# Nanobody mutations against a tautomerase family protein

The site on this tautomerase family protein posed a mixed chemical problem: a helix bearing acidic, basic and neutral polar side chains lay beside a loop offering histidine, proline and phenylalanine rings. A binder had to cover the nonpolar surface while compensating any polar groups it took out of water.

Target sequence: MPMTHVSMRKGQPAAFRAAVLEAIHESLQKSLDVHPEAFFMTISEHEDANFHANMTYPFVRSPNLLLIQITLTAGRSTGDKQRFYRNLVARLEAGSGIKPADVFINLIEVASENWSPGNGLPIATALQPDAAHGPG

Starting nanobody (VHH): EVQLVESGGGLVQPGGSLTLSCAASGFTFSDFNMAWYRQAPGKKRELVAYIYKNGDIYYMKSVKGRFTISRDNAKNSVYLQMNSLRAEDTAVYYCAAKSIPTGISYWGQGTLVTVSS

Here is the predicted structure of the unmutated complex.
């Protein structure tokens, strides 16, 4: 169950922002086995004065730099995470033209007990097949 | 007018096979992810198989290895090959078209599959 936040500079068209979100979800599903319906993503657009990032460390970047922070349940292997980084960068370039050096990824792993996706329910209860059966 | 029309449902014995088809019209088929859902009596509707527009595929655990989803963009169609059918596969099966960028979902009317000994 991931929760995603993307920070970018203002000025990108809606189609570009949609392509970024699609690439993130597809990469999460492909590389980290995220359920196709499990997408909870926001984009924050910033004025230039509010977007302060080093443009030459550790790589030379452009104004199209994306800061991508993804919180996910713990338990994925290092190998799966590394495949996810490569897959996400490739899909972003193919779908939106963003260069690899402009993709900054941070994963935050959180124990399952620290997730409540709605109704005040723990994630294990909320995802049980019978939990959504009756609204009462 | 958007339409998703399922066909191929019916009565089949356990261990048998069935192919479901879904013909789509009224939208750009190649821009959508496609899926099959099912709903048994007294149960919530559940995702069975999901095929992304780029060809990536997801299966629910209980059908993986028995069911195969495929799509044909030239025919605006999605298919579900169901093999080794079990009584618990009995449900109304729905075709769905999904767009993540827009949040749009289109649904078919469903086709009944009954697996009975």
């Amino acid at each position: 169950m991931p929760m995603t936040h993307v920070s970018m500079r203002k000025g990108q068209p809606a189609a570009f922002r949609a392509a970024v979100l699609e690439a993130i979800h597809e990469s999460l599903q492909k590389s980290l086995d995220v359920h196709p319906e499990a997408f909870f993503m926001t984009i924050s657009e910033h004025e230039d004065a509010n977007f302060h990032a080093n443009m030459t460390y550790p790589f030379v970047r452009s104004p199209n730099l994306l800061l991508i922070q993804i919180t996910l349940t713990a338990g994925r292997s290092t190998g799966d995470k590394q495949r996810f980084y490569r897959n996400l960068v490739a899909r972003l370039e193919a779908g939106s033209g963003i260069k690899p050096a402009d993709v900054f990824i941070n994963l935050i792993e959180v124990a399952s007990e620290n997730w409540s996706p709605g109704n005040g329910l723990p994630i294990a209860t909320a995802l049980q097949p019978d939990a959504a059966h009756g609204p009462g | 007018e958007v339409q998703l029309v399922e066909s191929g449902g019916g009565l089949v014995q356990p261990g048998g096979s069935l192919t479901l088809s879904c013909a789509a019209s009224g939208f750009t088929f190649s821009d959508f992810n496609m899926a099959w859902y099912r709903q048994a009596p007294g149960k919530k509707r559940e995702l069975v198989a999901y095929i992304y527009k780029n060809g990536d595929i997801y299966y629910m655990k209980s059908v993986k290895g028995r069911f195969t989803i495929s799509r044909d963009n030239a025919k605006n169609s999605v298919y579900l090959q169901m093999n080794s059918l079990r009584a618990e596969d009995t449900a109304v099966y729905y075709c769905a078209a999904k767009s993540i960028p827009t949040g749009i979902s289109y649904w078919g009317q469903g086709t009944l599959v009954t697996v009975s000994s």

Numbering is sequential along each chain and follows no antibody scheme. All structures and binding outcomes here were predicted by a model, and experiments might show otherwise.

In the starting binder's CDR2, Tyr52 lay against target His25, Glu26 and Gln29, while binder Tyr50 and Tyr58 met target Pro36. Binder Lys53 and Asp56 formed salt bridges. From CDR3, Ile100 touched target His25 and Phe39, and binder Pro101 touched target Ala18 and Glu22. Framework Tyr37 and Leu47 reached the target loop. Each mutant was made from, and compared with, the best design so far, called the parent.

## 1. D56N+I57T+Y58W

D56N+I57T+Y58W was predicted to be beneficial and became the parent. Binder Trp58 kept the tyrosine's contacts with target His35 and Pro36 and extended to Gln29, while binder Leu47 gained target Glu37. Binder Asn56 gave up the salt bridges to target Lys30 and Arg91, and position 57 stayed peripheral. The broader indole may have outweighed the lost charge pairs, although no mutation was tested alone.

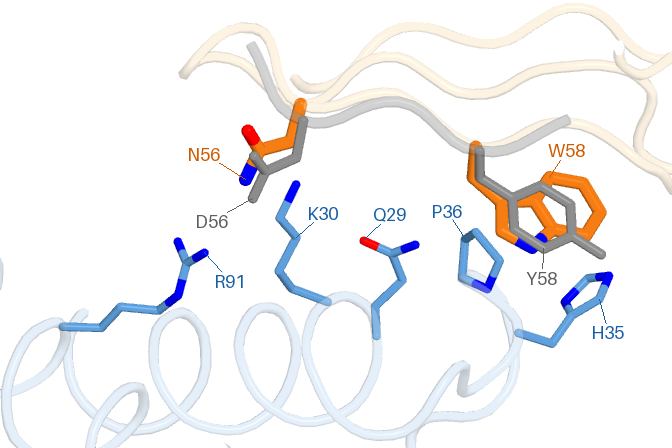
Y58W and D56N with target Gln29, Lys30, His35, Pro36 and Arg91, showing old side chains in gray, new ones in orange and target residues in blue. In every panel, a dashed line is a polar contact in that particular model; some don't hold up in repeat predictions, and the text doesn't count them.

## 2. N54T+N56R+W58Y

By the model, N54T+N56R+W58Y was less likely to bind. Binder Arg56 hydrogen-bonded to target Gln29 and the Glu26 backbone, but brought its positive charge near target Arg91. Binder Thr54 lost the asparagine's hydrogen bond to target Glu26, and binder Tyr58 retained only target Pro36. Repulsion and reduced packing plausibly cost more than the new bonds supplied.

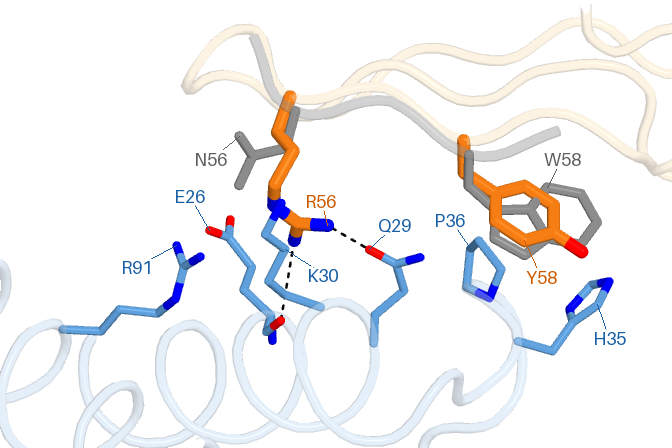
N56R and W58Y with target Glu26, Gln29, Lys30, His35, Pro36 and Arg91.

## 3. Y50A+Y52D

Y50A+Y52D was predicted to be strongly deleterious. In the parent, Tyr50 rested on target Pro36, and Tyr52 lay along the target helix, hydrogen-bonding to its His25. The mutant could not be placed reliably. Removing both rings and putting a carboxylate near target Glu26 were plausible causes.

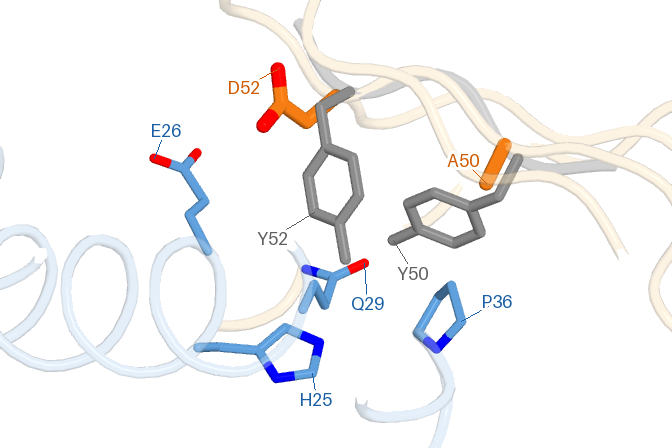
Y52D and Y50A with target His25, Glu26, Gln29 and Pro36.

## 4. W58Y+P101Y

The prediction for W58Y+P101Y was deleterious. Binder Tyr58 still touched target Gln29, His35 and Pro36, and binder Tyr101 kept the proline's partners while adding a hydrogen bond to target Glu22. Binder Leu47 lost target Glu37, as it had in mutant 2, but otherwise the contacts did little to explain the decline.

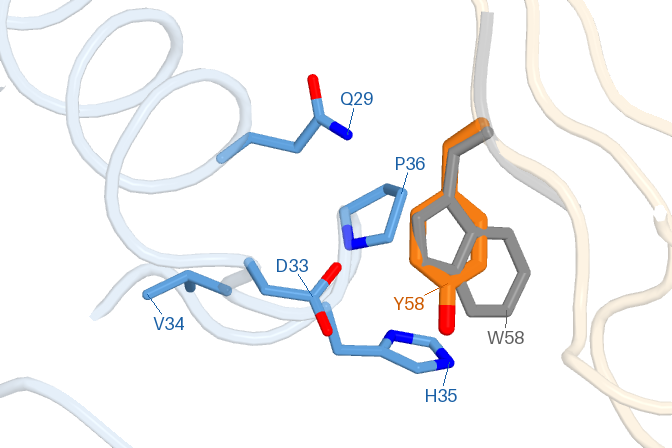
W58Y with target Gln29, Asp33, Val34, His35 and Pro36.

## 5. Y50R+Y52L

With Y50R+Y52L, the nanobody was much less likely to bind, by the model. No dependable bound arrangement emerged. Leucine at binder position 52 remained hydrophobic but lacked the flat ring and the hydrogen bond to target His25, while arginine replaced the ring facing target Pro36 with a flexible, charged chain. Either change could have been responsible.

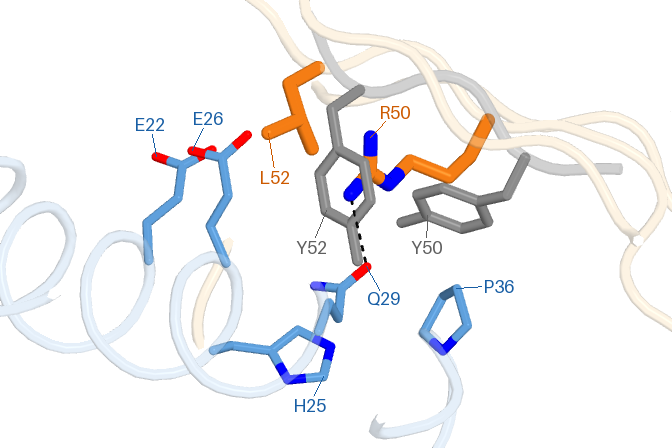
Y52L and Y50R with target Glu22, His25, Glu26, Gln29 and Pro36.

## 6. Y52N+K53R

Y52N+K53R had a large deleterious effect in the prediction and left the binding geometry uncertain. Arginine could in principle have preserved the salt bridge from binder position 53 to target Glu22. Suspicion therefore fell more on the short asparagine replacing binder Tyr52, though the pair did not separate the effects.

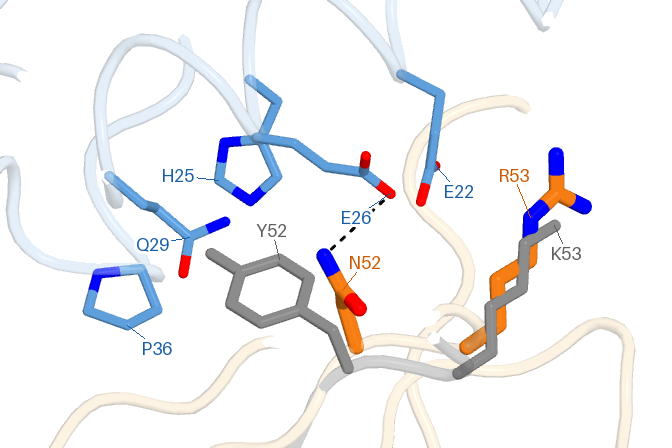
Y52N and K53R with target Glu22, His25, Glu26, Gln29 and Pro36.

## 7. W58Q+P101K

The model rated W58Q+P101K far less likely to bind and gave no trustworthy complex. The parent's Trp58 had spanned target Gln29, His35 and Pro36, and its Pro101 had rested on target Ala18 and Glu22. Exchanging two rigid rings for flexible polar chains probably sacrificed that fit.

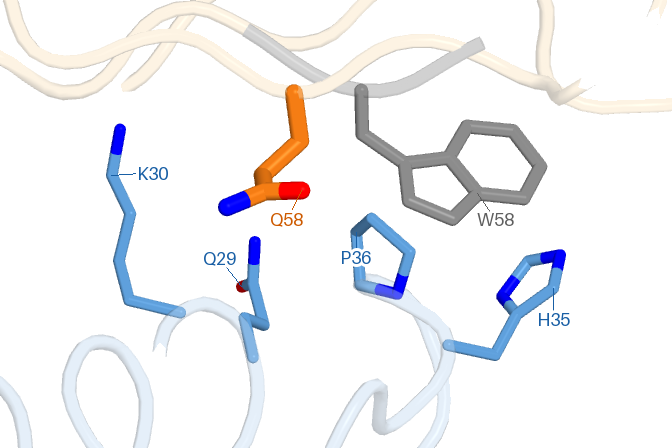
W58Q with target Gln29, Lys30, His35 and Pro36.

## 8. K53L+W58F+I100Y

K53L+W58F+I100Y was predicted to be severely deleterious, and its contacts could not be assigned. The mutations removed the charge paired with target Glu22, shrank the ring over the target loop and enlarged binder Ile100, which had fitted among target Glu22, His25 and Phe39. Crowding there was one possible cause among several.

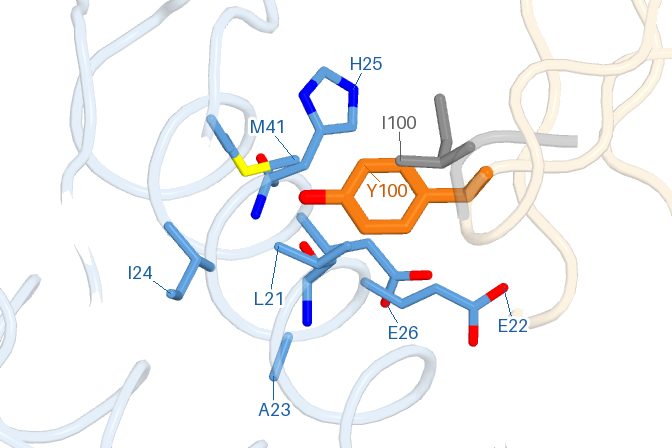
I100Y superimposed on the parent's pose, with target Leu21, Glu22, His25, Glu26 and Met41 among the residues drawn.

## 9. Y50F+I100R

Y50F+I100R made binding much less likely, by the model. Binder Phe50 still met target Pro36, and binder Arg100 touched target His25 and Phe39, hydrogen-bonding to the histidine. However, binder positions 100 and 101 both lost their packing against target Glu22, and framework Lys44 lost a hydrogen bond to the backbone of target Gln128. The long, charged arginine may have fitted poorly, although the missing tyrosine hydroxyl could also have mattered.

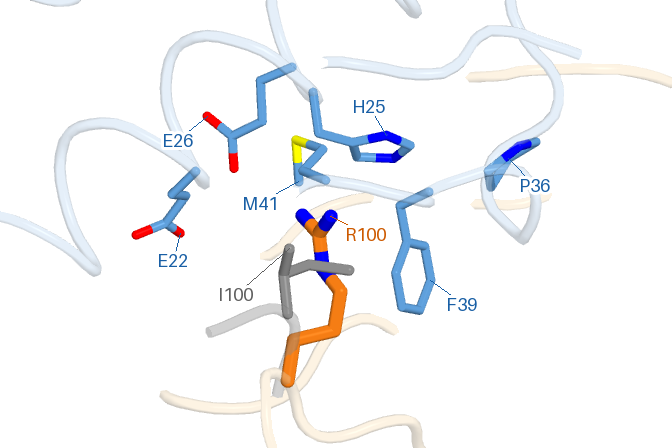
I100R with target Glu22, His25, Glu26, Pro36, Phe39 and Met41.

## 10. N56S+G103L

N56S+G103L was predicted to be about neutral and was not carried forward. Binder Ser56 hydrogen-bonded to target Glu26 and Lys30, whereas the asparagine had only grazed the surface, and the backbone of binder Thr57 also bonded to that lysine. Binder Leu103 reached target Phe39, where glycine had made no lasting contact. The contacts did not explain why these additions brought no net gain.

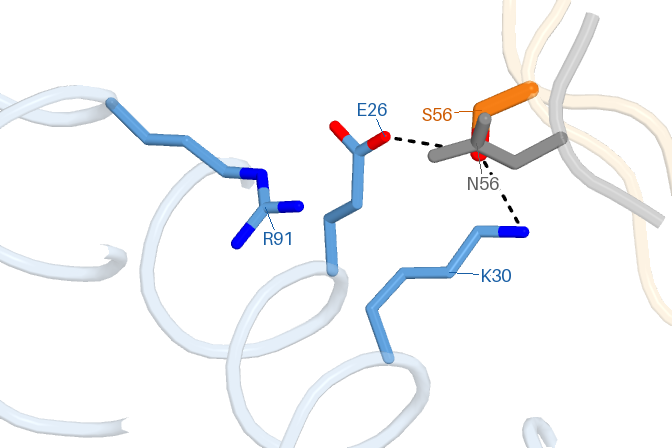
N56S with target Glu26, Lys30 and Arg91.

## 11. Y52E+N54S

Y52E+N54S came out as deleterious in the model. Binder Glu52 lost the tyrosine's contacts with target His25 and Gln29 and sat against target Glu26, acid beside acid. Binder Ser54 also lacked the asparagine's hydrogen bond to that glutamate. Both changes appeared ill suited to this acidic part of the helix.

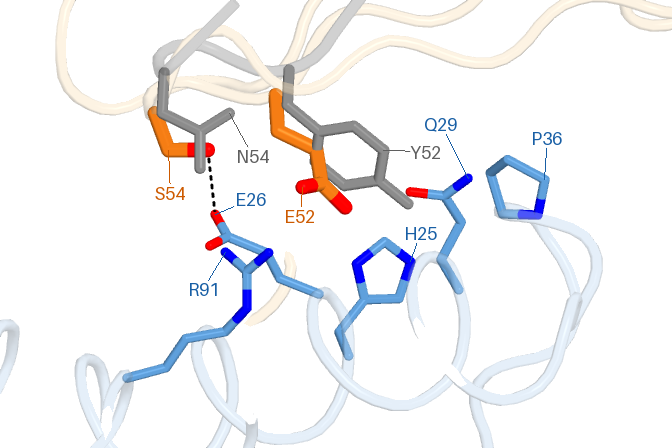
Y52E and N54S with target His25, Glu26, Gln29, Pro36 and Arg91.

## 12. F32Y+N54T

F32Y+N54T was more likely to bind, by the model, and became the parent. Binder Thr54 kept the hydrogen bond to target Glu26 and added packing against it, as a side chain with both hydroxyl and methyl groups can. Binder position 32, in CDR1, made no persistent contact with either ring. Elsewhere, binder Ile100 lost target Phe39, and binder Lys44 lost its bond to target Gln128.

Threonine offered the visible explanation, but it had scarcely reached the glutamate in mutant 2. Its value may have depended on its neighbours, and an indirect effect of F32Y remained possible.

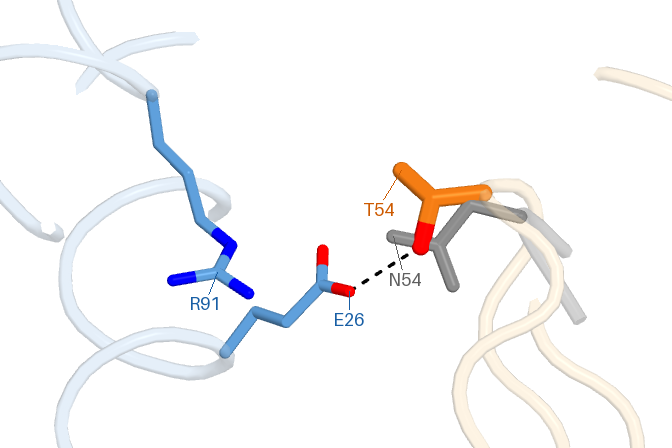
N54T with target Glu26 and Arg91.

## 13. W58L+P101A

A strongly deleterious effect was predicted for W58L+P101A. Binder Leu58 kept target Gln29 and Pro36 but lost His35, and binder Leu47 lost target Glu37. Binder Ala101 still touched target Ala18, and binder Ile100 regained target Phe39. Thinner coverage of the target loop was a likely cost, and removing proline may also have loosened CDR3.

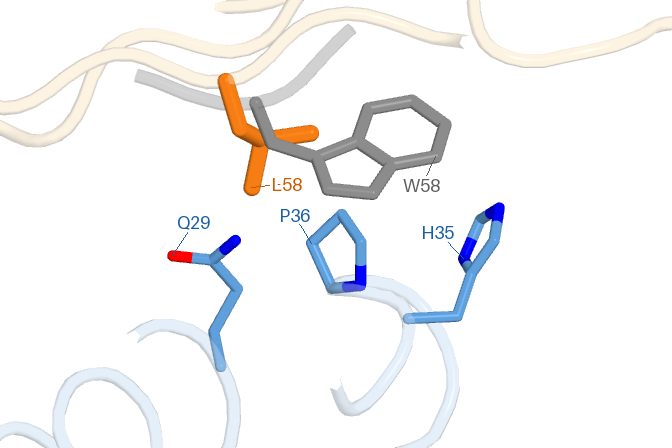
W58L with target Gln29, His35 and Pro36.

## 14. Y52T+W58Q

Y52T+W58Q was far less likely to bind, according to the model, which could not settle on a complex. The parent's Tyr52 and Trp58 had both touched target Gln29 and together covered the surface from target His25 to Pro36. Smaller polar side chains presumably could not replace that continuous aromatic patch.

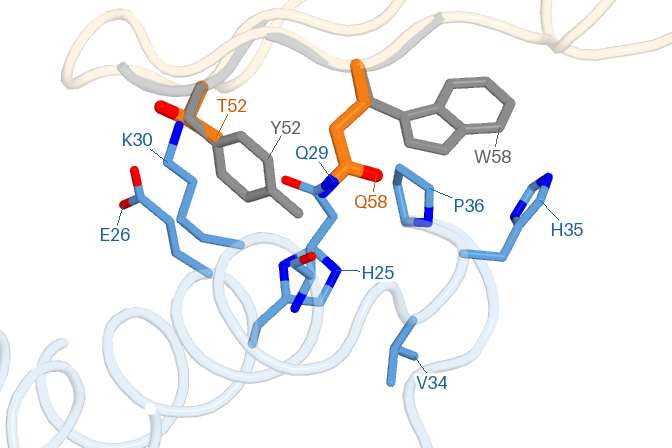
W58Q and Y52T overlaid on the parent's pose, with target His25, Glu26, Gln29, His35 and Pro36 among the residues drawn.

## 15. Y52S+K53R

For Y52S+K53R, the predicted effect was strongly deleterious. Binder Arg53 maintained the salt bridge to target Glu22, and binder Ser52 hydrogen-bonded to target Glu26, but the tyrosine's packing along the helix disappeared. Binder Leu47 lost target Glu37, and binder Ile100 traded target Glu22 for Phe39. Polar contacts, including a new one from the binder's Thr57 backbone to target Gln29, apparently did not compensate for the ring.

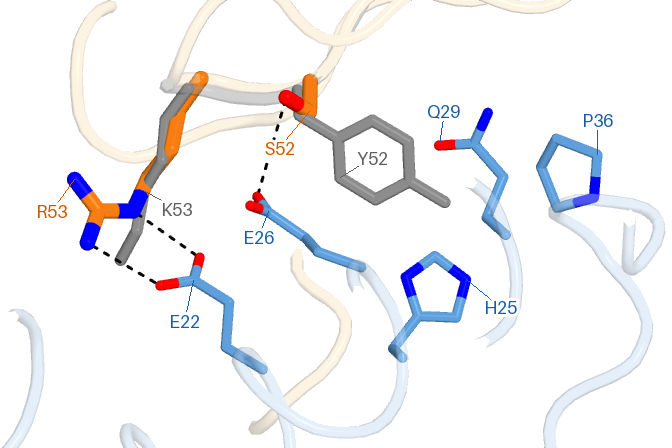
Y52S and K53R with target Glu22, His25, Glu26, Gln29 and Pro36.

## 16. K53G+G103L

The model predicted K53G+G103L to be beneficial, and it became the parent. Binder Gly53 gave up the salt bridge to target Glu22, which instead accepted a hydrogen bond from binder Asn33 in CDR1. Binder Leu103 and Ile100 both gained contact with target Phe39, giving its ring nonpolar partners. Since G103L had been neutral alongside N56S, the gain may have come from removing the lysine or from the combination, unless the serine had masked a benefit.

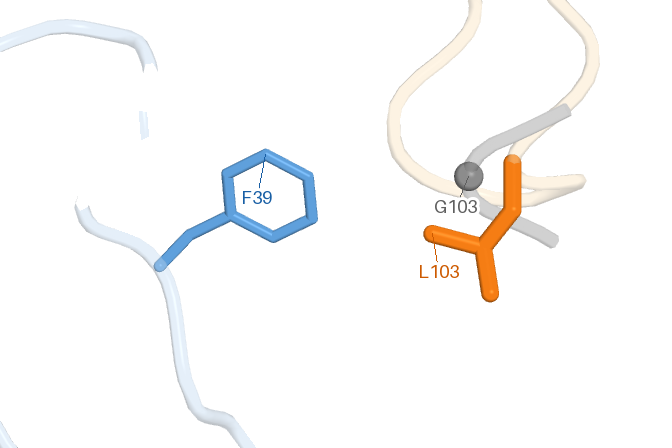
G103L with target Phe39.

## 17. G53K+N56D

By the model, G53K+N56D left the nanobody much less likely to bind. Salt bridges returned from binder Lys53 to target Glu22 and from binder Asp56 to target Arg91. However, the aspartate lay near the like charge of target Glu26 and lost the contacts that this parent's Asn56 made with target Gln29 and Lys30. Binder Asn33 lost its hydrogen bond, and binder Tyr50 and Thr54 lost packing against the helix. The charge pairs seemed not to repay those costs.

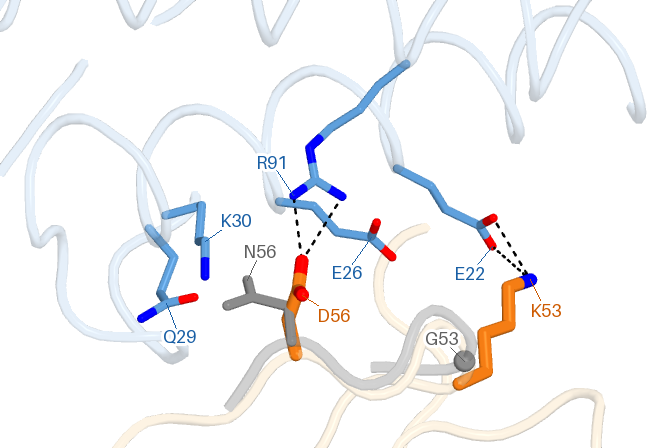
N56D and G53K with target Glu22, Glu26, Gln29, Lys30 and Arg91.

## 18. Y52K+W58S+I100Q

Y52K+W58S+I100Q was predicted to be highly deleterious, with no credible placement on the target. The replaced binder side chains had covered much of the site, including target His25, Gln29, Pro36 and Phe39. Making all three polar or charged probably dismantled the central packing.

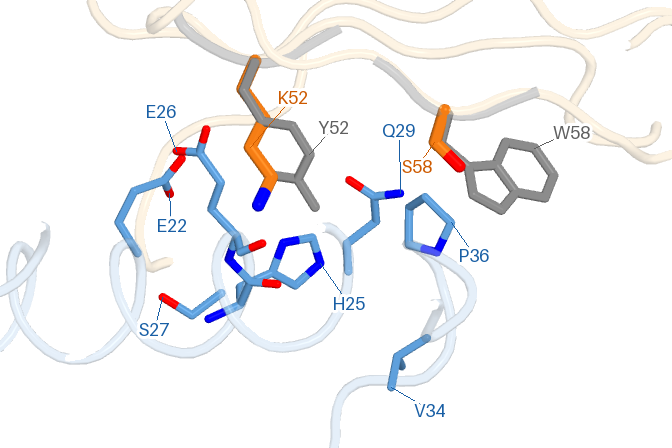
Y52K and W58S mapped onto the parent's pose, with target Glu22, His25, Glu26, Gln29 and Pro36 among the residues drawn.

## The resulting design and the target's preferences

Mutant 16 was the best overall, carrying F32Y+K53G+N54T+D56N+I57T+Y58W+G103L relative to the start. By the model, it was far more likely to bind than the starting nanobody, and its interface was predicted with confidence.

Final sequence: EVQLVESGGGLVQPGGSLTLSCAASGFTFSDYNMAWYRQAPGKKRELVAYIYGTGNTWYMKSVKGRFTISRDNAKNSVYLQMNSLRAEDTAVYYCAAKSIPTLISYWGQGTLVTVSS

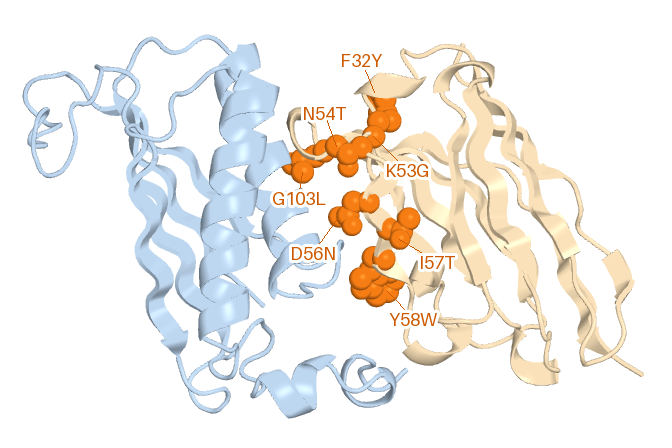
The whole final complex, with the target in pale blue, the binder in pale orange and side chains that differ from the start as orange spheres.

The predictions favored a broad aromatic surface in CDR2: binder Tyr52 along target His25, Glu26 and Gln29, binder Trp58 across target Gln29, His35 and Pro36, and binder Tyr50 against target His25 and Pro36. Every mutant that replaced one of these fared worse, though always with accompanying mutations. In CDR3 they favored nonpolar side chains, with binder Ile100 and Leu103 on target Phe39 and binder Pro101 on target Ala18. Framework Tyr37 and Leu47 met target Glu37 but were never varied.

Around this core, the predictions favored small, uncharged binder residues: glycine at 53, and the hydrogen-bonding Asn33, Thr54 and Asn56 facing target Glu22, Glu26 and Gln29, respectively. They disfavored combinations that shrank the central rings, placed an acid near target Glu26 or an arginine near target Arg91, or made binder position 100 bulky or polar. Added hydrogen bonds and salt bridges generally did not improve predicted binding when they came at the expense of packing.